Researcher: The site on this target, a bacterial DUF503 domain-containing protein, features an aspartate on an exposed strand. The binder is an antibody Fv, numbered sequentially along each chain.

Target: MVIGALLVDIHLPESCSLKAKRQHLRRLKDRLRNKLNVSIAEVGNNQLWQRTTVGICMIANEKRFVNQVLSKAVKQISEENGIVILDYSMEFF

Starting binder: VH: QVQLVQSGAEVKKPGASVKVSCKAFGYTFTDHVIHWVRQAPGQGLEWVGWILPGNGKKRYAQKFQGRVTMTRDTSISTAYMELSRLRSDDTAVYYCARGPGNALDYMLSWGQGTMVTVSS VL: DIQMTQSPSSVSASVGDRVTIACQASQYISKDLNWYQQRPGKAPQLLIYKASTLQSGVPSRFSGSGSGTDFTLTINSLQPEDFATYYCQQGYNDLLTFGGGTKLEIK

Co-folded model of the target and the binder:
């Protein structure tokens, strides 16, 4: 059994309010959940208009598979219009 | 092993353009941001911009808006920086640098640098 | 733009000395501050990221500290190979900026 955890620090350079950030993140979270078997939540910088930290995790039998899915999540986030990734980290348990 | 190999030195006249290339080896080119950084002789480092090779997203320092174009060709794992309307104070070494994945925060691997000299 | 101010601009020290280099941001940048070493005629190399984390292969005599706006790079027991120019760089937003550099000369 392997648990993967991914933390992503995100910058939203054009976000002008907490409401705008929340709407964008809701869309992103829904897209990720629809395409990948992952749990996702905002876990830091919740009060900032242009920054957020998103946590993503999953469980499976093989580390290689968990790494592939979480790497797809990073790629999808990087492709999202109006956001950029400042940093991310992965851990496996 | 990770390596960024840049094109050779260039001498240009004021008003011309230059296009510097940066070929990536030893990693998945589309998974890491490429930064461009320049350094005038005897001066400090100056960030020019970044490009995400996987999707072509990019951003330039305000000083270079309208004069710089960053592109890439994923089929040959190569990033490009083109600077137009050159002037003498564009004389510098231009570096490409690879970030830690598709993340912008810092620069892990650096190319060898490309000297661009602008003189009449 | 976030402006990064380094001090001193140059420092001269002996092998075995402890050297401290300061970097100040014009606004809050959390711990999103990185340090690079550039030896003469060479490309820069990452030393420290996220204020205090040493990059792989960097000797333990290098350390970083700070948060918010004020950051410090410290070199303990200076070695001959440490003569170089040191740059700080913020990664708090998508418009990266460097400090002006600190040239370290070893006597």

How do they meet?

Modeller: The structures and binding changes here are computed predictions, unconfirmed by measurement. That aspartate, target Asp87, forms a salt bridge with VL Lys50 and lies near the like-charged VH Asp105. The CDR-H3 backbone pairs with target Ile85 and Leu86, CDR-H2 meets the region around target Ser78, and VL reaches target His11 and Arg51.

Researcher: How would you characterise the impact of VH Y106R on the bound state?

Modeller: It is predicted to be greatly stabilised. The CDR-H3 tyrosine only grazes target Asp87, whereas arginine forms a salt bridge with it, which probably explains the gain. VL Lys50 also gains a bridge to target Asp9, and VL Asp94 trades packing on target His11 for a backbone hydrogen bond. This mutant becomes the parent.

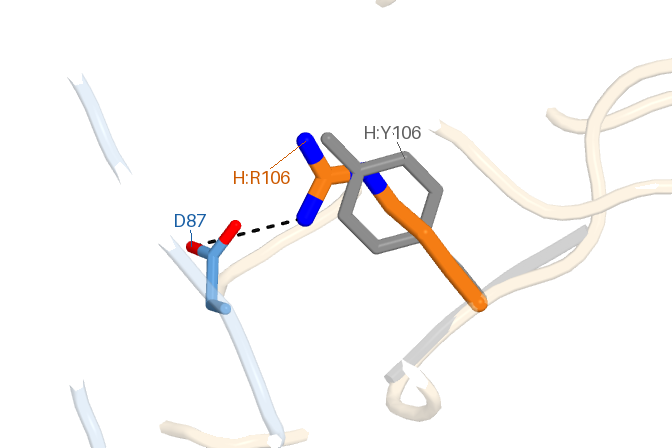
VH Y106R beside target Asp87, with the old side chain gray, the new one orange and target residues blue. In every panel, a dashed line is a polar contact in that particular model; a bond that most other predictions lack is treated as absent in the text.

Researcher: Would VL D94P give a stronger or weaker binder?

Modeller: Weaker, by prediction. In CDR-L3, aspartate hydrogen-bonds to target His11 through backbone and side chain. Proline rests against target His11, Val84 and Leu86, but those bonds disappear, as does VL Asn93's contact with the histidine. Its missing amide hydrogen or constrained backbone may be responsible. The parent stays.

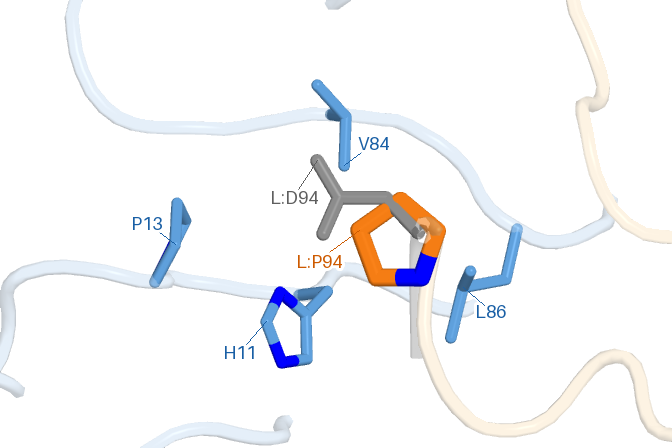
VL D94P with target His11, Pro13, Val84 and Leu86.

Researcher: Does VH P100N reduce binding?

Modeller: Yes, predicted binding drops sharply, so proline stays. This CDR-H3 residue hardly reaches target Tyr88, and the mutant cannot be placed reliably, so contacts don't explain the loss. Asparagine may give up loop rigidity without offering anything in return.

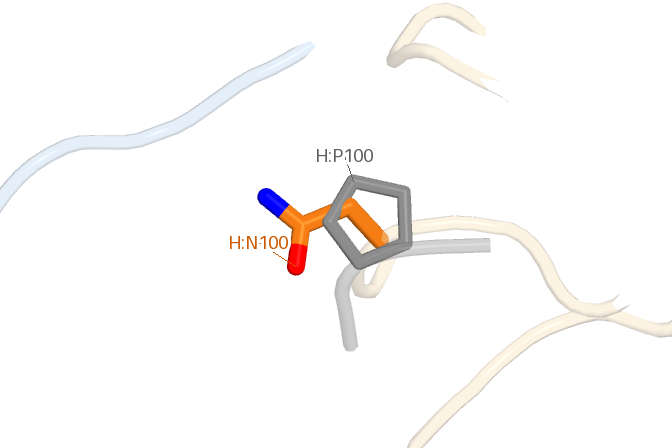
VH P100N laid onto the parent's pose, with no target residue close enough to draw.

Researcher: What does VH K57L do to the bound state?

Modeller: It is heavily destabilised in the model. The CDR-H2 lysine hydrogen-bonds to the backbone of target Ser78, Glu80 and Ile83; with leucine, no dependable pose emerges. Those carbonyls probably need a donor, which leucine's side chain lacks. Lysine is kept.

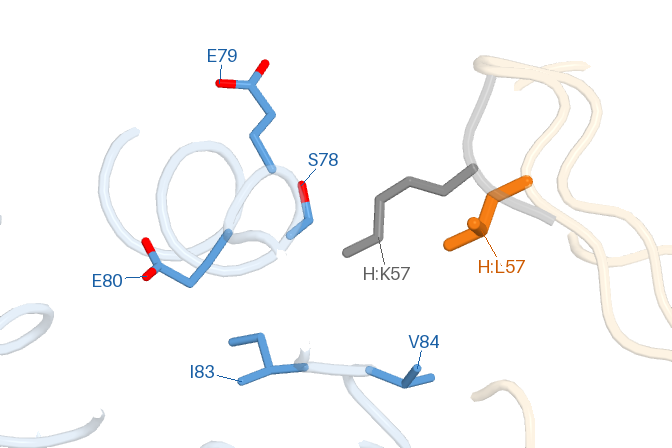
VH K57L with target Ser78, Glu79, Glu80, Ile83 and Val84.

Researcher: With VH P100K, would you call the binder stronger or weaker?

Modeller: Stronger, as predicted. Where proline merely brushes target Tyr88, lysine packs against it, hydrogen-bonds to its backbone and forms a salt bridge with target Asp87. Length and positive charge seem to repay the loss of proline as asparagine cannot. This is the new parent.

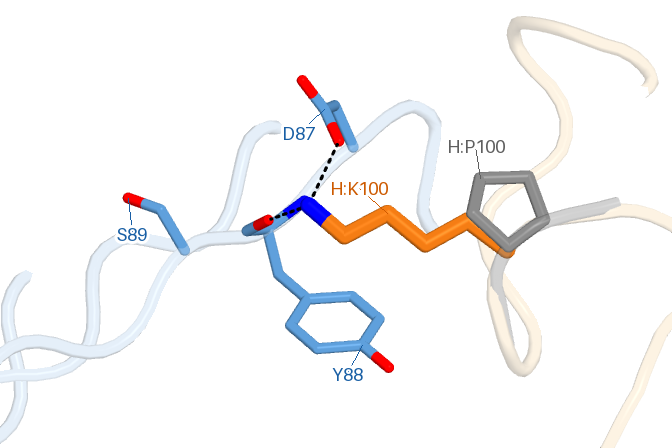
VH P100K with target Asp87, Tyr88 and Ser89.

Researcher: Does VH G101Y reduce binding to the target?

Modeller: Yes, a large reduction is predicted. Tyrosine packs against target Tyr88, which the CDR-H3 glycine scarcely meets, but VH Asp105 loses its packing on target Leu86, and VL Lys50 its bridge to target Asp9. The bulk may shift the surrounding interface. Glycine remains.

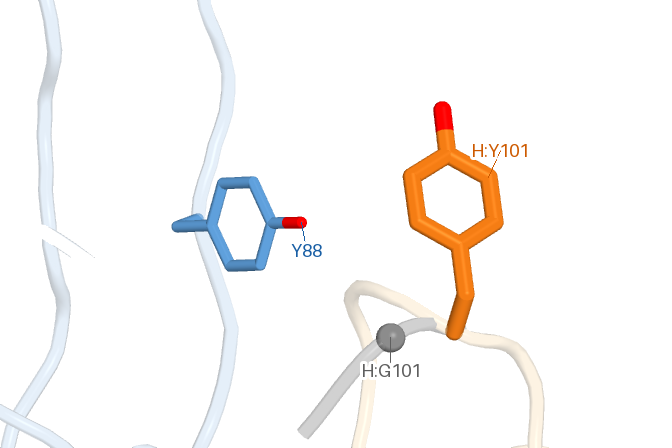
VH G101Y beside target Tyr88.

Researcher: How does VL D32S affect the bound state?

Modeller: Its computed stability is about the same. The CDR-L1 aspartate has a salt bridge with target Arg51, while serine makes no lasting contact. That bridge apparently adds little, perhaps because water competes for both charges. The edit is not carried forward.

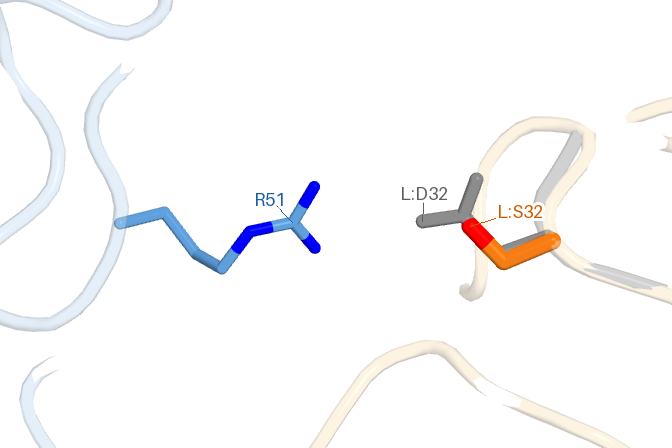
VL D32S beside target Arg51.

Researcher: Is VH K100R a stronger or weaker binder?

Modeller: Neither; predicted binding is comparable. Arginine keeps the bridge to target Asp87 and the bond to target Tyr88's backbone, though it loses the packing there. The shared polar contacts seem to matter more. The parent keeps lysine.

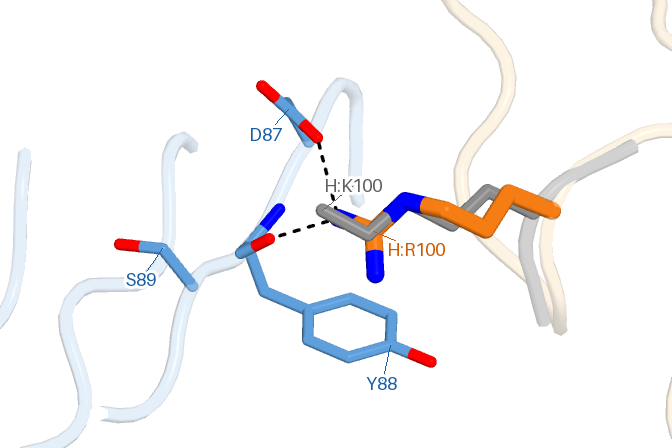
VH K100R with target Asp87, Tyr88 and Ser89.

Researcher: Does VL D94S reduce binding?

Modeller: No, binding is expected to hold. In this parent, aspartate lies against target His11 and Val84; serine instead hydrogen-bonds to that histidine through backbone and side chain. The charge looks dispensable, suggesting that proline's problem is its backbone or its lack of polarity. Aspartate stays.

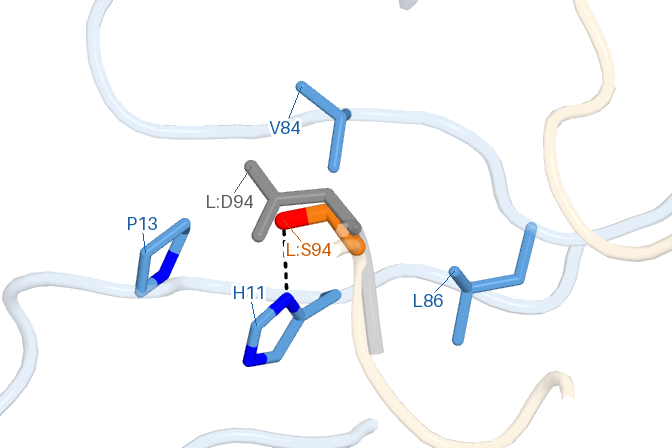
VL D94S with target His11, Pro13, Val84 and Leu86.

Researcher: How would you characterise the impact of VH L104I?

Modeller: The modelled bound state is stabilised. Both residues pair the CDR-H3 backbone with target Ile85 and Leu86. Leucine packs against target Val84 here, while isoleucine covers Leu86 too, and VL Asp94 gains contact with target Pro13. Beta-branched residues favor strand geometry, which may also help. This mutant becomes the parent.

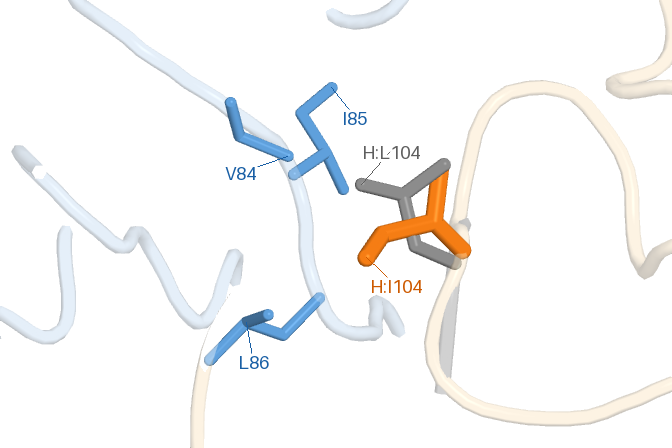
VH L104I with target Val84, Ile85 and Leu86.

Researcher: Would VH A103N bind more strongly or more weakly?

Modeller: Much more weakly, in the prediction. The CDR-H3 alanine sits against target Asp87 and Tyr88. Asparagine adds hydrogen bonds to both, but VH Lys100 loses its salt bridge and hydrogen bond to those same residues, and VL Asp94 stops packing on target His11. Asparagine seems to displace a more useful partner, and the edit is dropped.

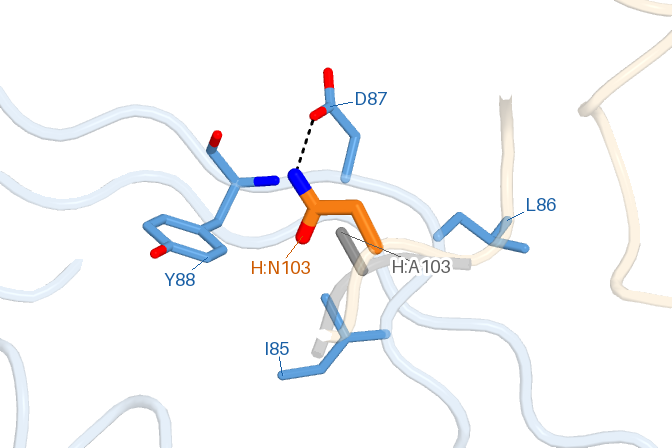
VH A103N with target Ile85, Leu86, Asp87 and Tyr88.

Researcher: Does VH A103G reduce binding?

Modeller: No, computed binding holds. Alanine's packing gives way to glancing contact along target Ile85 to Tyr88. Taken with asparagine, this suggests that staying small matters more than the methyl group's contacts. Alanine is retained.

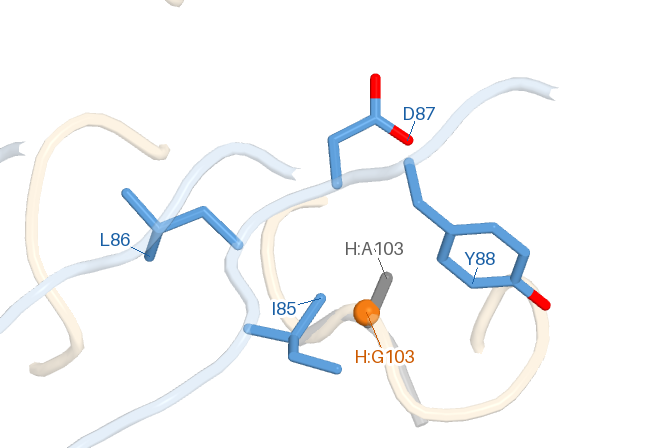
VH A103G with target Ile85, Leu86, Asp87 and Tyr88.

Researcher: What is the impact of VL Y92F on the bound state?

Modeller: It is predicted to be essentially unaltered. Either CDR-L3 residue lies against target Arg51 and hydrogen-bonds to it through the binder's backbone, so the hydroxyl appears unnecessary. The parent is unchanged.

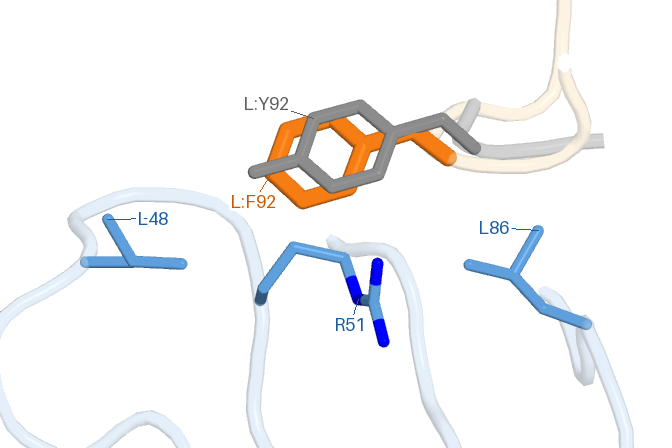
VL Y92F with target Leu48, Arg51 and Leu86.

Researcher: If VH I104E were made, would the binder be stronger or weaker?

Modeller: Far weaker, as modelled. Isoleucine's packing and backbone pairing give way to a complex with no trustworthy pose. Glutamate would bring a charge against the hydrophobic target Val84 and Leu86, near the acidic Asp87, which is probably costly. Isoleucine stays.

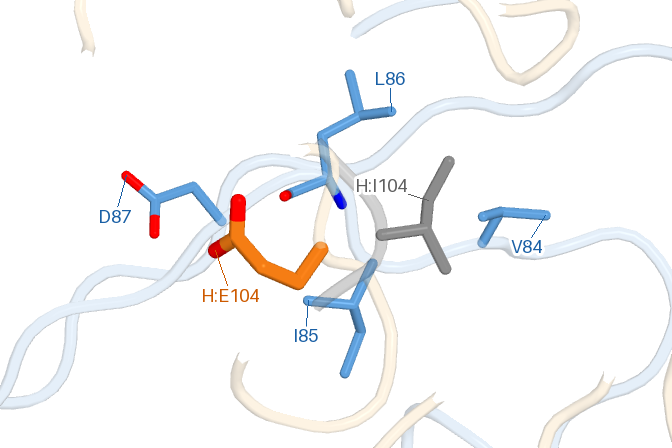
VH I104E laid onto the parent's pose, with target Val84, Ile85, Leu86 and Asp87.

Researcher: Does VH N55H reduce binding?

Modeller: No, it is expected to stay about level. Histidine preserves the CDR-H2 asparagine's hydrogen bond to the backbone of target Ser78 and adds packing against target Glu79, without evident benefit. Asparagine is kept.

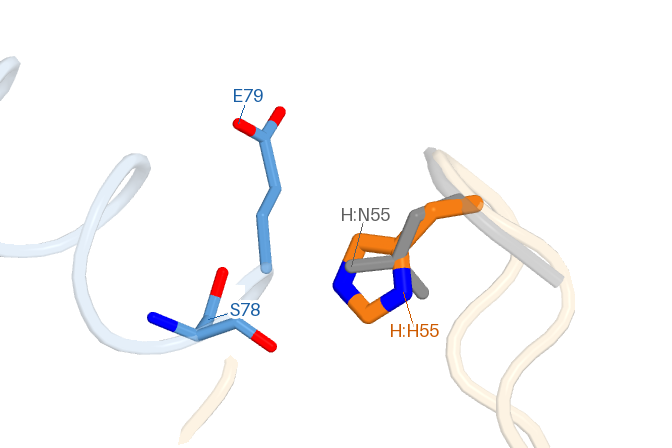
VH N55H with target Ser78 and Glu79.

Researcher: How does the bound state fare with VH G101L?

Modeller: It is predicted to be greatly destabilised, so glycine stays. Glycine's faint contact with target Tyr88 becomes a hydrogen bond through leucine's backbone, but VH Ala103 loses its packing on target Asp87. Since tyrosine also fares badly, the loop probably needs glycine's small size or backbone freedom.

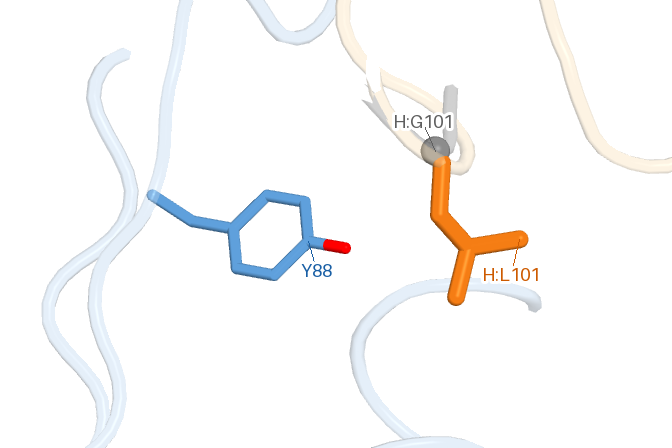
VH G101L beside target Tyr88.

Researcher: Which design comes out best overall?

Modeller: The one carrying VH P100K/L104I/Y106R, with VL unchanged. It is predicted to bind far better than the start, and its interface is modelled with confidence.

Its sequence: VH: QVQLVQSGAEVKKPGASVKVSCKAFGYTFTDHVIHWVRQAPGQGLEWVGWILPGNGKKRYAQKFQGRVTMTRDTSISTAYMELSRLRSDDTAVYYCARGKGNAIDRMLSWGQGTMVTVSS VL: DIQMTQSPSSVSASVGDRVTIACQASQYISKDLNWYQQRPGKAPQLLIYKASTLQSGVPSRFSGSGSGTDFTLTINSLQPEDFATYYCQQGYNDLLTFGGGTKLEIK

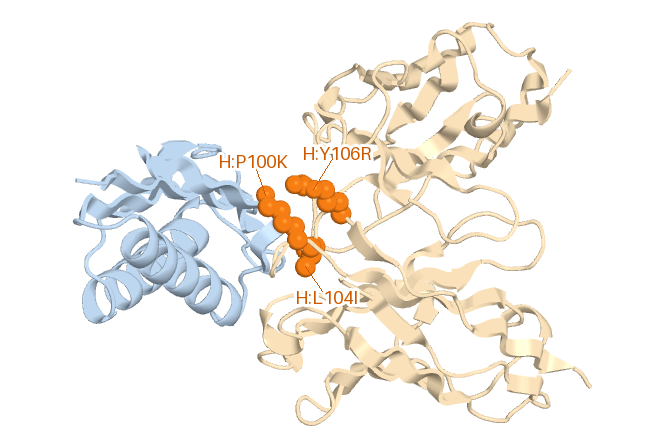
The whole final complex, with the target pale blue, the binder pale orange and the side chains of VH P100K/L104I/Y106R as orange spheres.

Researcher: What does this target want from a binder?

Modeller: The predictions favor a CDR-H3 that pairs its backbone with target Ile85 and Leu86, with a hydrophobic side chain at VH 104, isoleucine being the best tried, over target Val84 and Leu86. They favor positive charge around target Asp87, from arginine at VH 106 and lysine or arginine at VH 100, and they favor keeping VH Lys57 against the target backbone at Ser78, Glu80 and Ile83.

They prefer glycine at VH 101 and alanine or glycine at VH 103, where larger residues make new contacts but disturb existing ones. There is latitude for serine at VL 32 or 94, phenylalanine at VL 92 and histidine at VH 55. They argue against bulk at VH 101, asparagine at VH 100 or 103, glutamate at VH 104, leucine at VH 57 and proline at VL 94.